Side-chain edits in a minibinder against a response regulatory domain

The target is a response regulatory domain-containing protein from Actinomycetota, possibly just one domain of it.

Target sequence: MPAGCPRCDPGHMLRCMIVDDSSYFLNAARCLLEGEGIMVVSVASDSAQALQQATQLRPDIALVDIDLGSESGLELAERLRHEAGPSPPPVILISSHAEDEYADLIVASPALGFLAKTALSSGAIHDLLARRDDGHRDAPVTEPPER

Starting binder: SRREELKRESREEVKEAYEELIEKVRELGNPDGKPKTEKEFEDVYDFYSLDFKVFLRERGKRGESREVLDAMGDVFDDYMEQFARDFRERMRRQ

Modelled complex:
Amino acid sequence: MPAGCPRCDPGHMLRCMIVDDSSYFLNAARCLLEGEGIMVVSVASDSAQALQQATQLRPDIALVDIDLGSESGLELAERLRHEAGPSPPPVILISSHAEDEYADLIVASPALGFLAKTALSSGAIHDLLARRDDGHRDAPVTEPPER
Amino acid sequence: SRREELKRESREEVKEAYEELIEKVRELGNPDGKPKTEKEFEDVYDFYSLDFKVFLRERGKRGESREVLDAMGDVFDDYMEQFARDFRERMRRQ
Repeated sequence: MPAGCPRCDPGHMLRCMIVDDSSYFLNAARCLLEGEGIMVVSVASDSAQALQQATQLRPDIALVDIDLGSESGLELAERLRHEAGPSPPPVILISSHAEDEYADLIVASPALGFLAKTALSSGAIHDLLARRDDGHRDAPVTEPPER
Repeated sequence: SRREELKRESREEVKEAYEELIEKVRELGNPDGKPKTEKEFEDVYDFYSLDFKVFLRERGKRGESREVLDAMGDVFDDYMEQFARDFRERMRRQ
């Protein structure tokens, strides 16, 4: 519905910022997401860079590692909501660890949801964005357990 | 079974893909490809998992069937299990 939304404007690529200090993850994530039509417009390794880049580049989504070394991605999600200008990017929290280790903290945060790094995909990102558009649901995207 | 037959037929191709992942980790600055800390192991594990998803999607775009892609995933999982076991054994020695 808004201009620039990939679902409402098929010519617009989703513009993604990633906040993570792992070169391994950044290489794999860029290759995966750009091959699926999401543009990785910036990367940041700490909160100061992330806030500056979110303000300047105005990405459509930010992927934020919960563990940024000496800093917390949960705290950064709060700061992006309040400090990244009038239209801050929605945040998806990411981690090498499973969601159940962070469940209470994720629910308390302003993030759209959570993805394990190994579950990262364009589909998972778009599913979380679609739930934001519904306005009635807070449930994070979770992987269904296999039987 | 059909699944086991597809796994056998996929083994060499997945082996080659896995060896390419090892080379990419070397190129990213780990010259022997053996993580030395829990964090490095997690980072490399995530990299292998995501990059292999890219490999599978490229094969799917070229027309590979879901059954074959699933069998390739099973073979890859065996490599990932061995990677994790090797790391745990090295950590016991420290």

All structures and binding outcomes here are computer predictions, not measurements.

Is predicted binding preserved, improved, or reduced following the binder edits D43→T + R57→P?

Result: Greatly reduced. In the starting binder's second helix, D43 hydrogen-bonds to target S22 and R57 forms a salt bridge with target E36. The variant cannot be placed reliably on the target, so its contacts are unknown. Proline removes the charge and tends to break helices, but either edit could be responsible. Both are dropped.

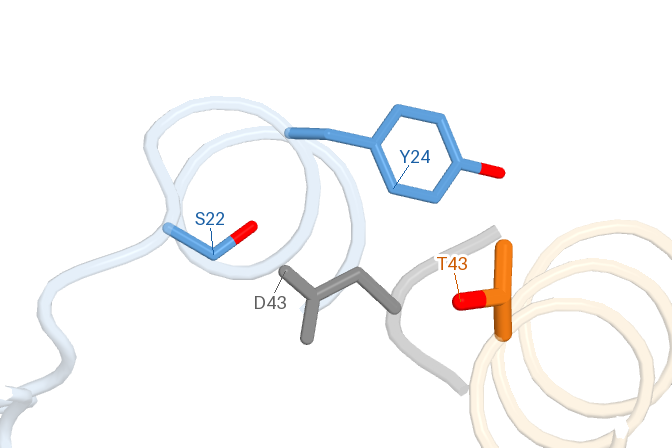
D43→T near target S22 and Y24, with the old side chain gray, the new one orange and target residues blue. Dashes in these pictures mark polar contacts in a single prediction; a bond that most other predictions lack is treated as absent in the text.

Does D51→L do anything to modelled binding at all?

Result: Yes, it strengthens it in the prediction. Aspartate at this second-helix position has no stable partner, whereas leucine rests against target A28 and C31, a nonpolar patch that probably suits it better. Binder F47 also reaches target N27. This becomes the best design so far.

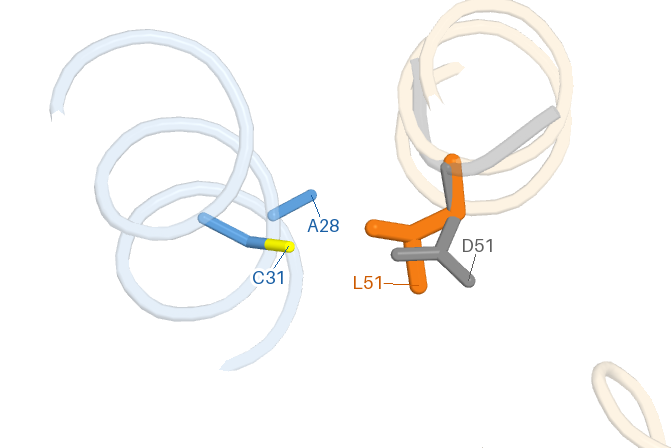
D51→L beside target A28 and C31.

Is predicted binding better after D46→R, or not?

Result: It is predicted to be worse. Binder D46 hydrogen-bonds to target S96 and lies against target K117. Arginine still touches both, but loses the hydrogen bond and puts a positive charge beside the lysine, making repulsion a likely cause. The salt bridge from binder K39 to target D21 also goes. D46 stays.

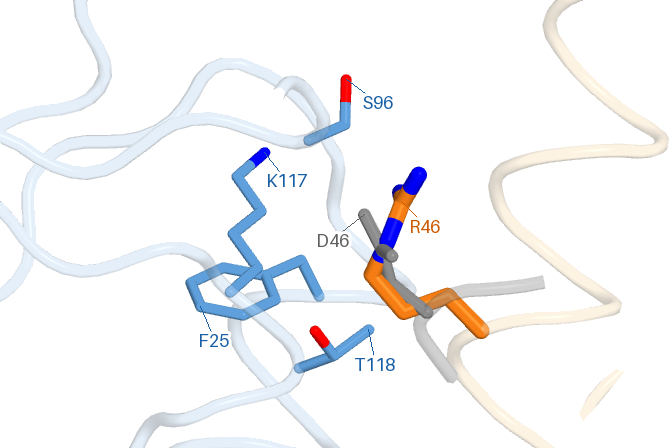
D46→R among target F25, S96, K117 and T118.

A quick check on F52→Q + K53→I: gain, loss, or wash?

Result: A large predicted loss. Binder F52 only grazes target R147, and glutamine finds no lasting contact. Binder K53 hydrogen-bonds to the backbone of target T118 and L120, which isoleucine's side chain cannot do; it merely leans on T118. Binder D43 also loses its hydrogen bond to target S22. Losing the lysine looks the costlier change, though this pair cannot establish that. Neither edit is kept.

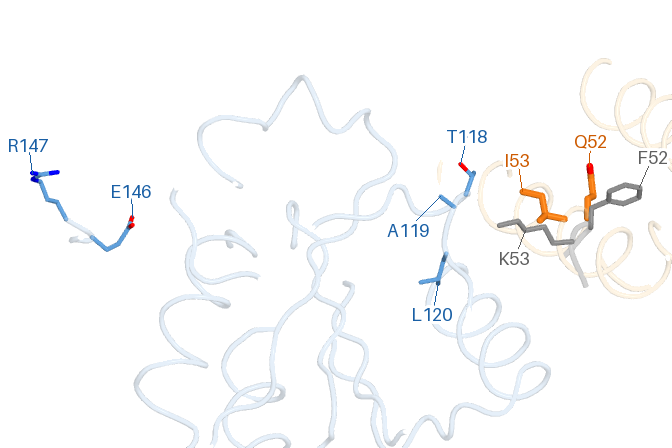
F52→Q + K53→I with target T118, A119, L120, E146 and R147.

Should S49→V + R57→K be considered a gain-of-binding variant?

Result: Yes, it gains predicted binding. Valine settles against target T118, which serine only brushed, and binder L50 now meets T118 too. Lysine keeps the salt bridge to target E36 but gives up arginine's contact with target G35 and hydrogen bond to the target L32 backbone. Better packing may outweigh those losses. Both edits join L51 in the best design so far.

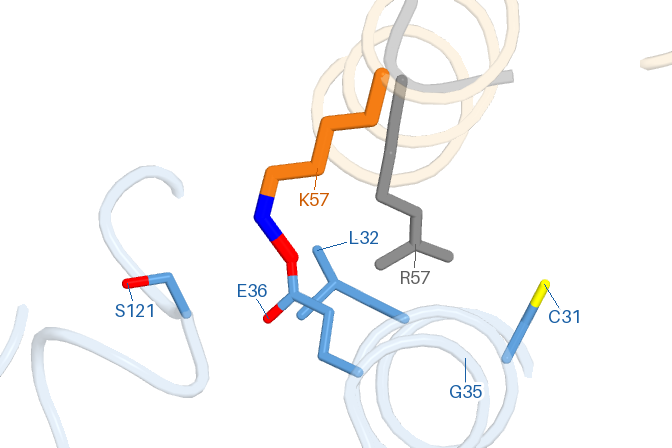
R57→K near target L32, G35 and E36.

Following F47→V + L51→F, is computed binding preserved, improved, or reduced?

Result: Sharply reduced. Valine keeps F47's contacts with target Y24 and A28 but misses N27, while F51 touches target A28 and C31 as leucine did. Binder L50 loses target A28, although binder N30 gains a backbone hydrogen bond to target Y24. Moving the bulky ring one helical turn plausibly spoils the fit. F47 and L51 remain.

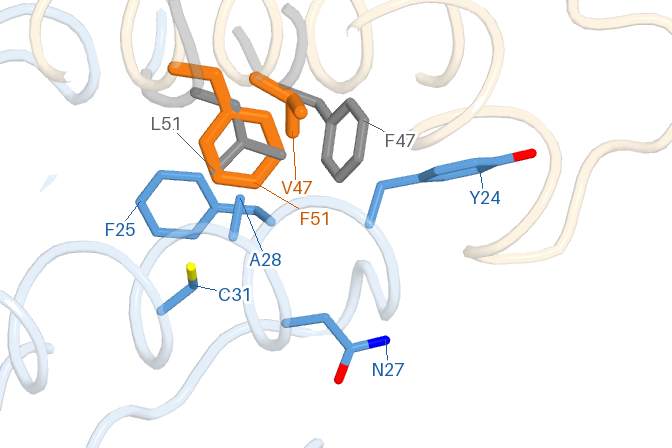
F47→V + L51→F facing target Y24, N27, A28 and C31.

Does E40→L make any difference to binding?

Result: Yes, it is predicted to weaken it. Binder E40 hydrogen-bonds to target Y24, whereas leucine can only rest against it, suggesting that this position benefits from a polar partner for the tyrosine. Binder D46 and L50 also lose touch with target T118. The edit is set aside.

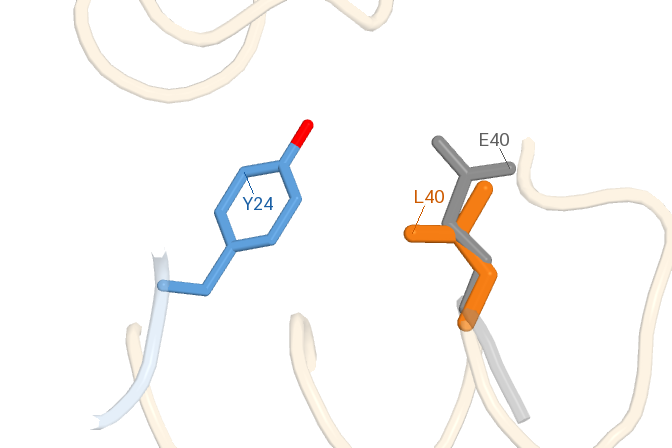
E40→L beside target Y24.

Is binding expected to be better after G29→L, or not?

Result: No, it is expected to be much worse. Binder G29, in the loop after the first helix, scarcely reaches target Y24. Leucine does lie against that ring, but binder V25 loses its own contact with it. The larger residue may crowd V25 out or strain a turn that needs glycine's flexibility. G29 stays.

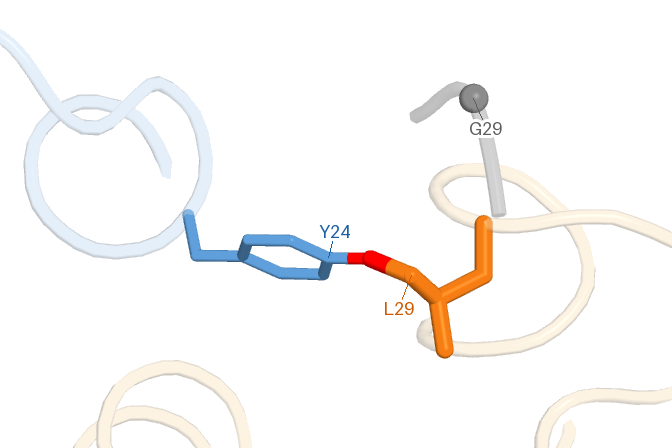
G29→L next to target Y24.

What about L28→M + V54→A: gain, loss, or wash?

Result: A heavy loss in modelled binding. In the binder's first helix, methionine keeps leucine's contacts with target Y24 and N27 and adds S23. In the second, alanine hardly reaches target L32, where valine sat closely. That lost hydrophobic cover is the more visible suspect, but the edits come together. Both are discarded.

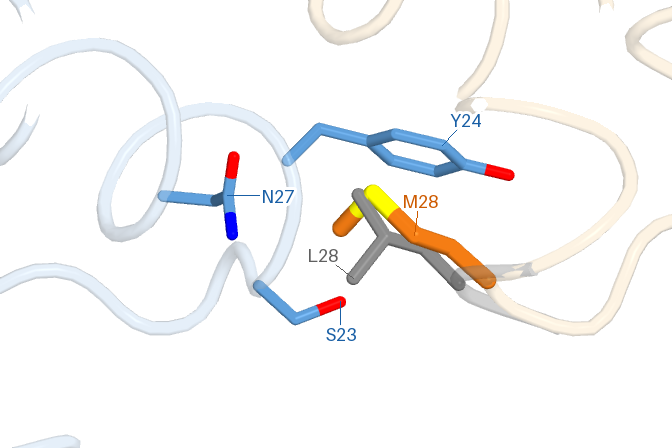
L28→M with target S23, Y24 and N27.

Does V44→I + K57→R count as a gain-of-binding variant?

Result: Yes, predicted binding improves. Isoleucine meets target Y24 as valine did, with one more carbon. Arginine keeps the salt bridge to target E36 and recovers target G35 and the hydrogen bond to the L32 backbone, probably because its broad charged tip can serve several partners. Binder D46 also gains contact with target K117. Both edits enter the best design so far.

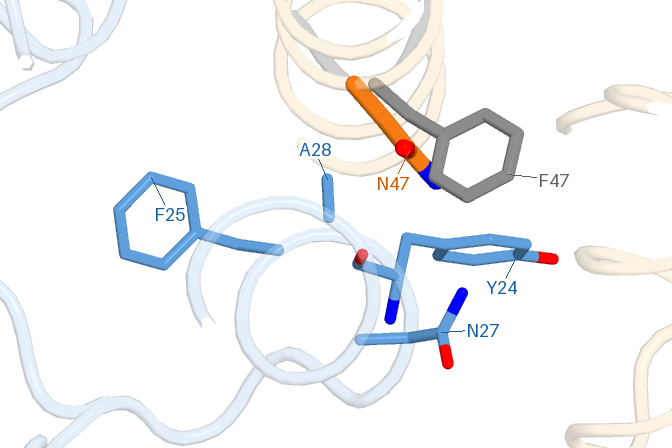
Position 47 of the binder, with F47→N, among target Y24, F25, N27 and A28.

That close-up edit belongs to a variant made just before V44→I + K57→R, so it is compared with the design still carrying V44 and K57. Is predicted binding preserved, improved, or reduced following F47→N + K53→E?

Result: Greatly reduced, with no dependable model of the complex. Binder F47 had covered target Y24, N27 and A28, and binder K53 had bonded to the backbone of target T118 and L120. Asparagine lacks the aromatic surface and glutamate cannot donate those hydrogen bonds, so both may contribute. Neither is kept, and the series continues from the design with I44 and R57.

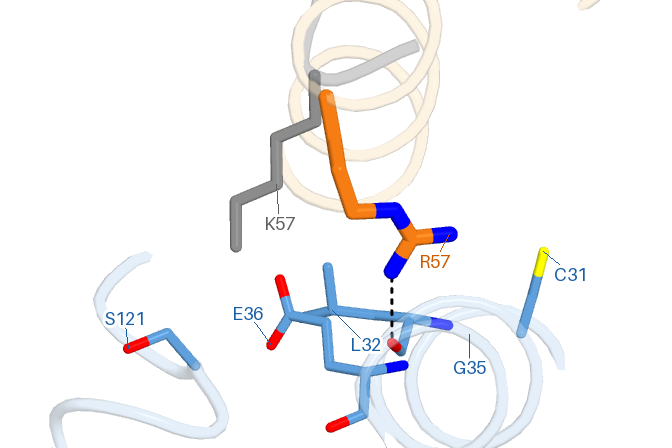
K57→R near target L32, G35 and E36.

Does E42→Q + V54→M do anything to binding?

Result: Yes, it weakens computed binding. Binder position 42 still touches target S96, and position 54 still touches target C31 and L32. However, binder L51 loses target C31, binder R57 loses its backbone hydrogen bond, and binder D46 loses target K117. The longer methionine may displace its neighbors, though the lost charge at 42 could also matter. Neither edit stays.

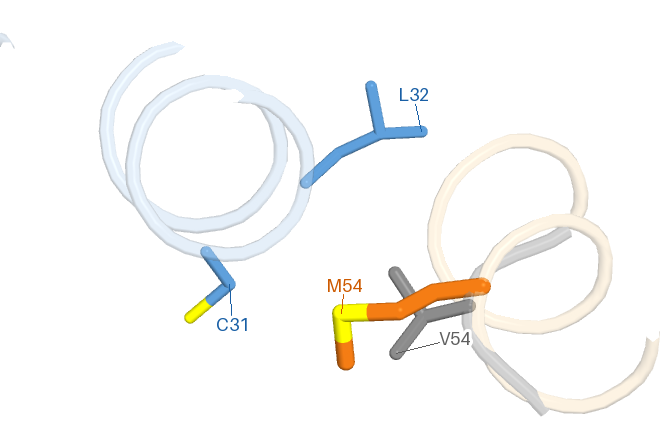
V54→M beside target C31 and L32.

Is binding better after L28→M + I44→V, or not?

Result: Not better; the prediction is about the same. Methionine again adds target S23, and valine still meets target Y24. Unless the edits cancel, both are tolerated. That points toward V54→A in the earlier loss and K57→R in the earlier gain, without proving either. L28 and I44 are retained.

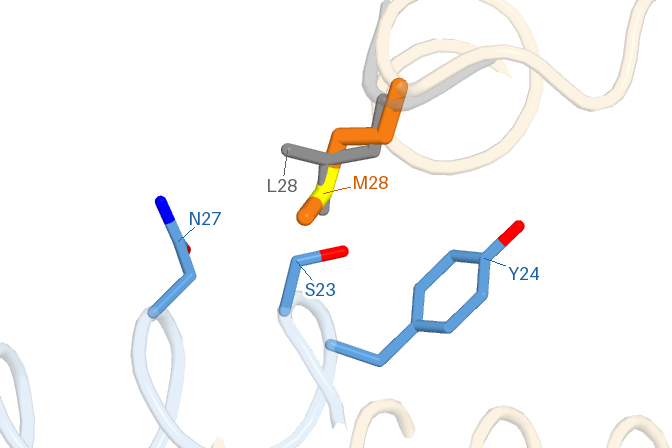
L28→M alongside target S23, Y24 and N27.

A quick check on K53→A: gain, loss, or wash?

Result: A predicted loss. Alanine gives up the hydrogen bonds to the backbone of target T118 and L120 and offers nothing in return, while binder V54 slips off target C31. This single edit supports the idea that lysine's reach and amino group matter here. K53 stays.

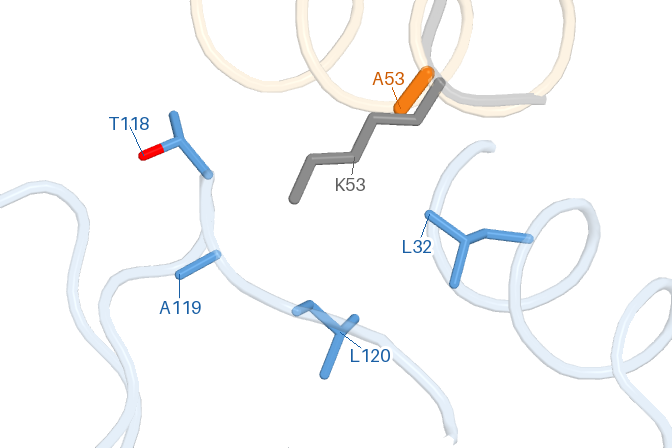
K53→A near target L32, T118, A119 and L120.

Should D46→V be considered a gain-of-binding variant?

Result: Yes, it gains modelled binding. Valine loses aspartate's hydrogen bond to target S96 but keeps target K117 and reaches target F25. Binder E42 now bonds to S96 instead, and binder L50 adds target L120. The site apparently rewards a compact hydrophobic residue while a neighbor satisfies the serine. The edit is kept.

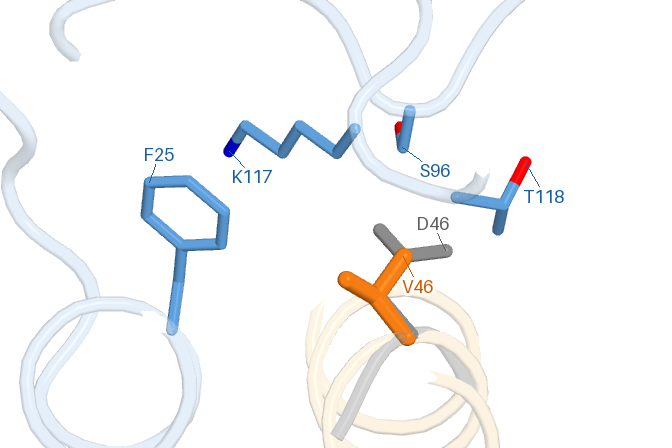
D46→V among target F25, S96, K117 and T118.

The best design overall carries V44→I + D46→V + S49→V + D51→L, with arginine back at 57, and is predicted to bind far better than the start, with a confidently modelled interface.

Final binder: SRREELKRESREEVKEAYEELIEKVRELGNPDGKPKTEKEFEDIYVFYVLLFKVFLRERGKRGESREVLDAMGDVFDDYMEQFARDFRERMRRQ

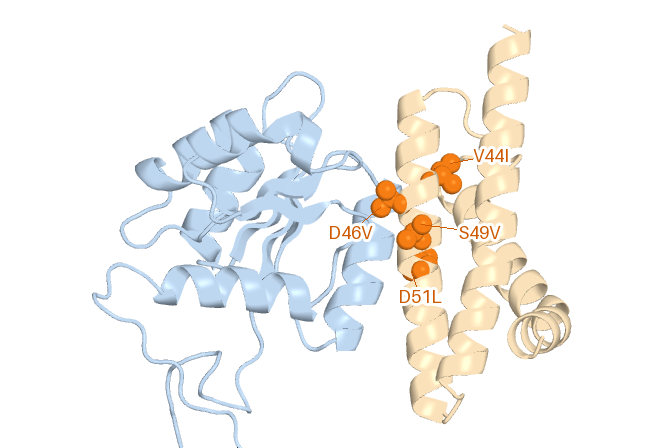
The whole final complex, with the target pale blue, the binder pale orange and side chains that differ from the start as orange spheres.

So what does this target want? The predictions favor a hydrophobic face along the binder's second helix: valine or isoleucine at 44 and phenylalanine at 47 against target Y24, valine at 46 and leucine at 50 against target F25, valine at 49 against target T118, and leucine at 51 and valine at 54 across target A28, C31 and L32. Binder V25 and L28 further enclose target Y24.

Around that face they favor polar partners: binder K53 for the target backbone at T118, R57 for target E36, E40 for target Y24, E42 for target S96, D43 for target S22 and K39 for target D21. They disfavor positive charge at binder position 46, leucine at 29 or 40, and removing K53. Paired edits also caution, less conclusively, against shrinking F47, resizing V54 or putting proline in the binding helix.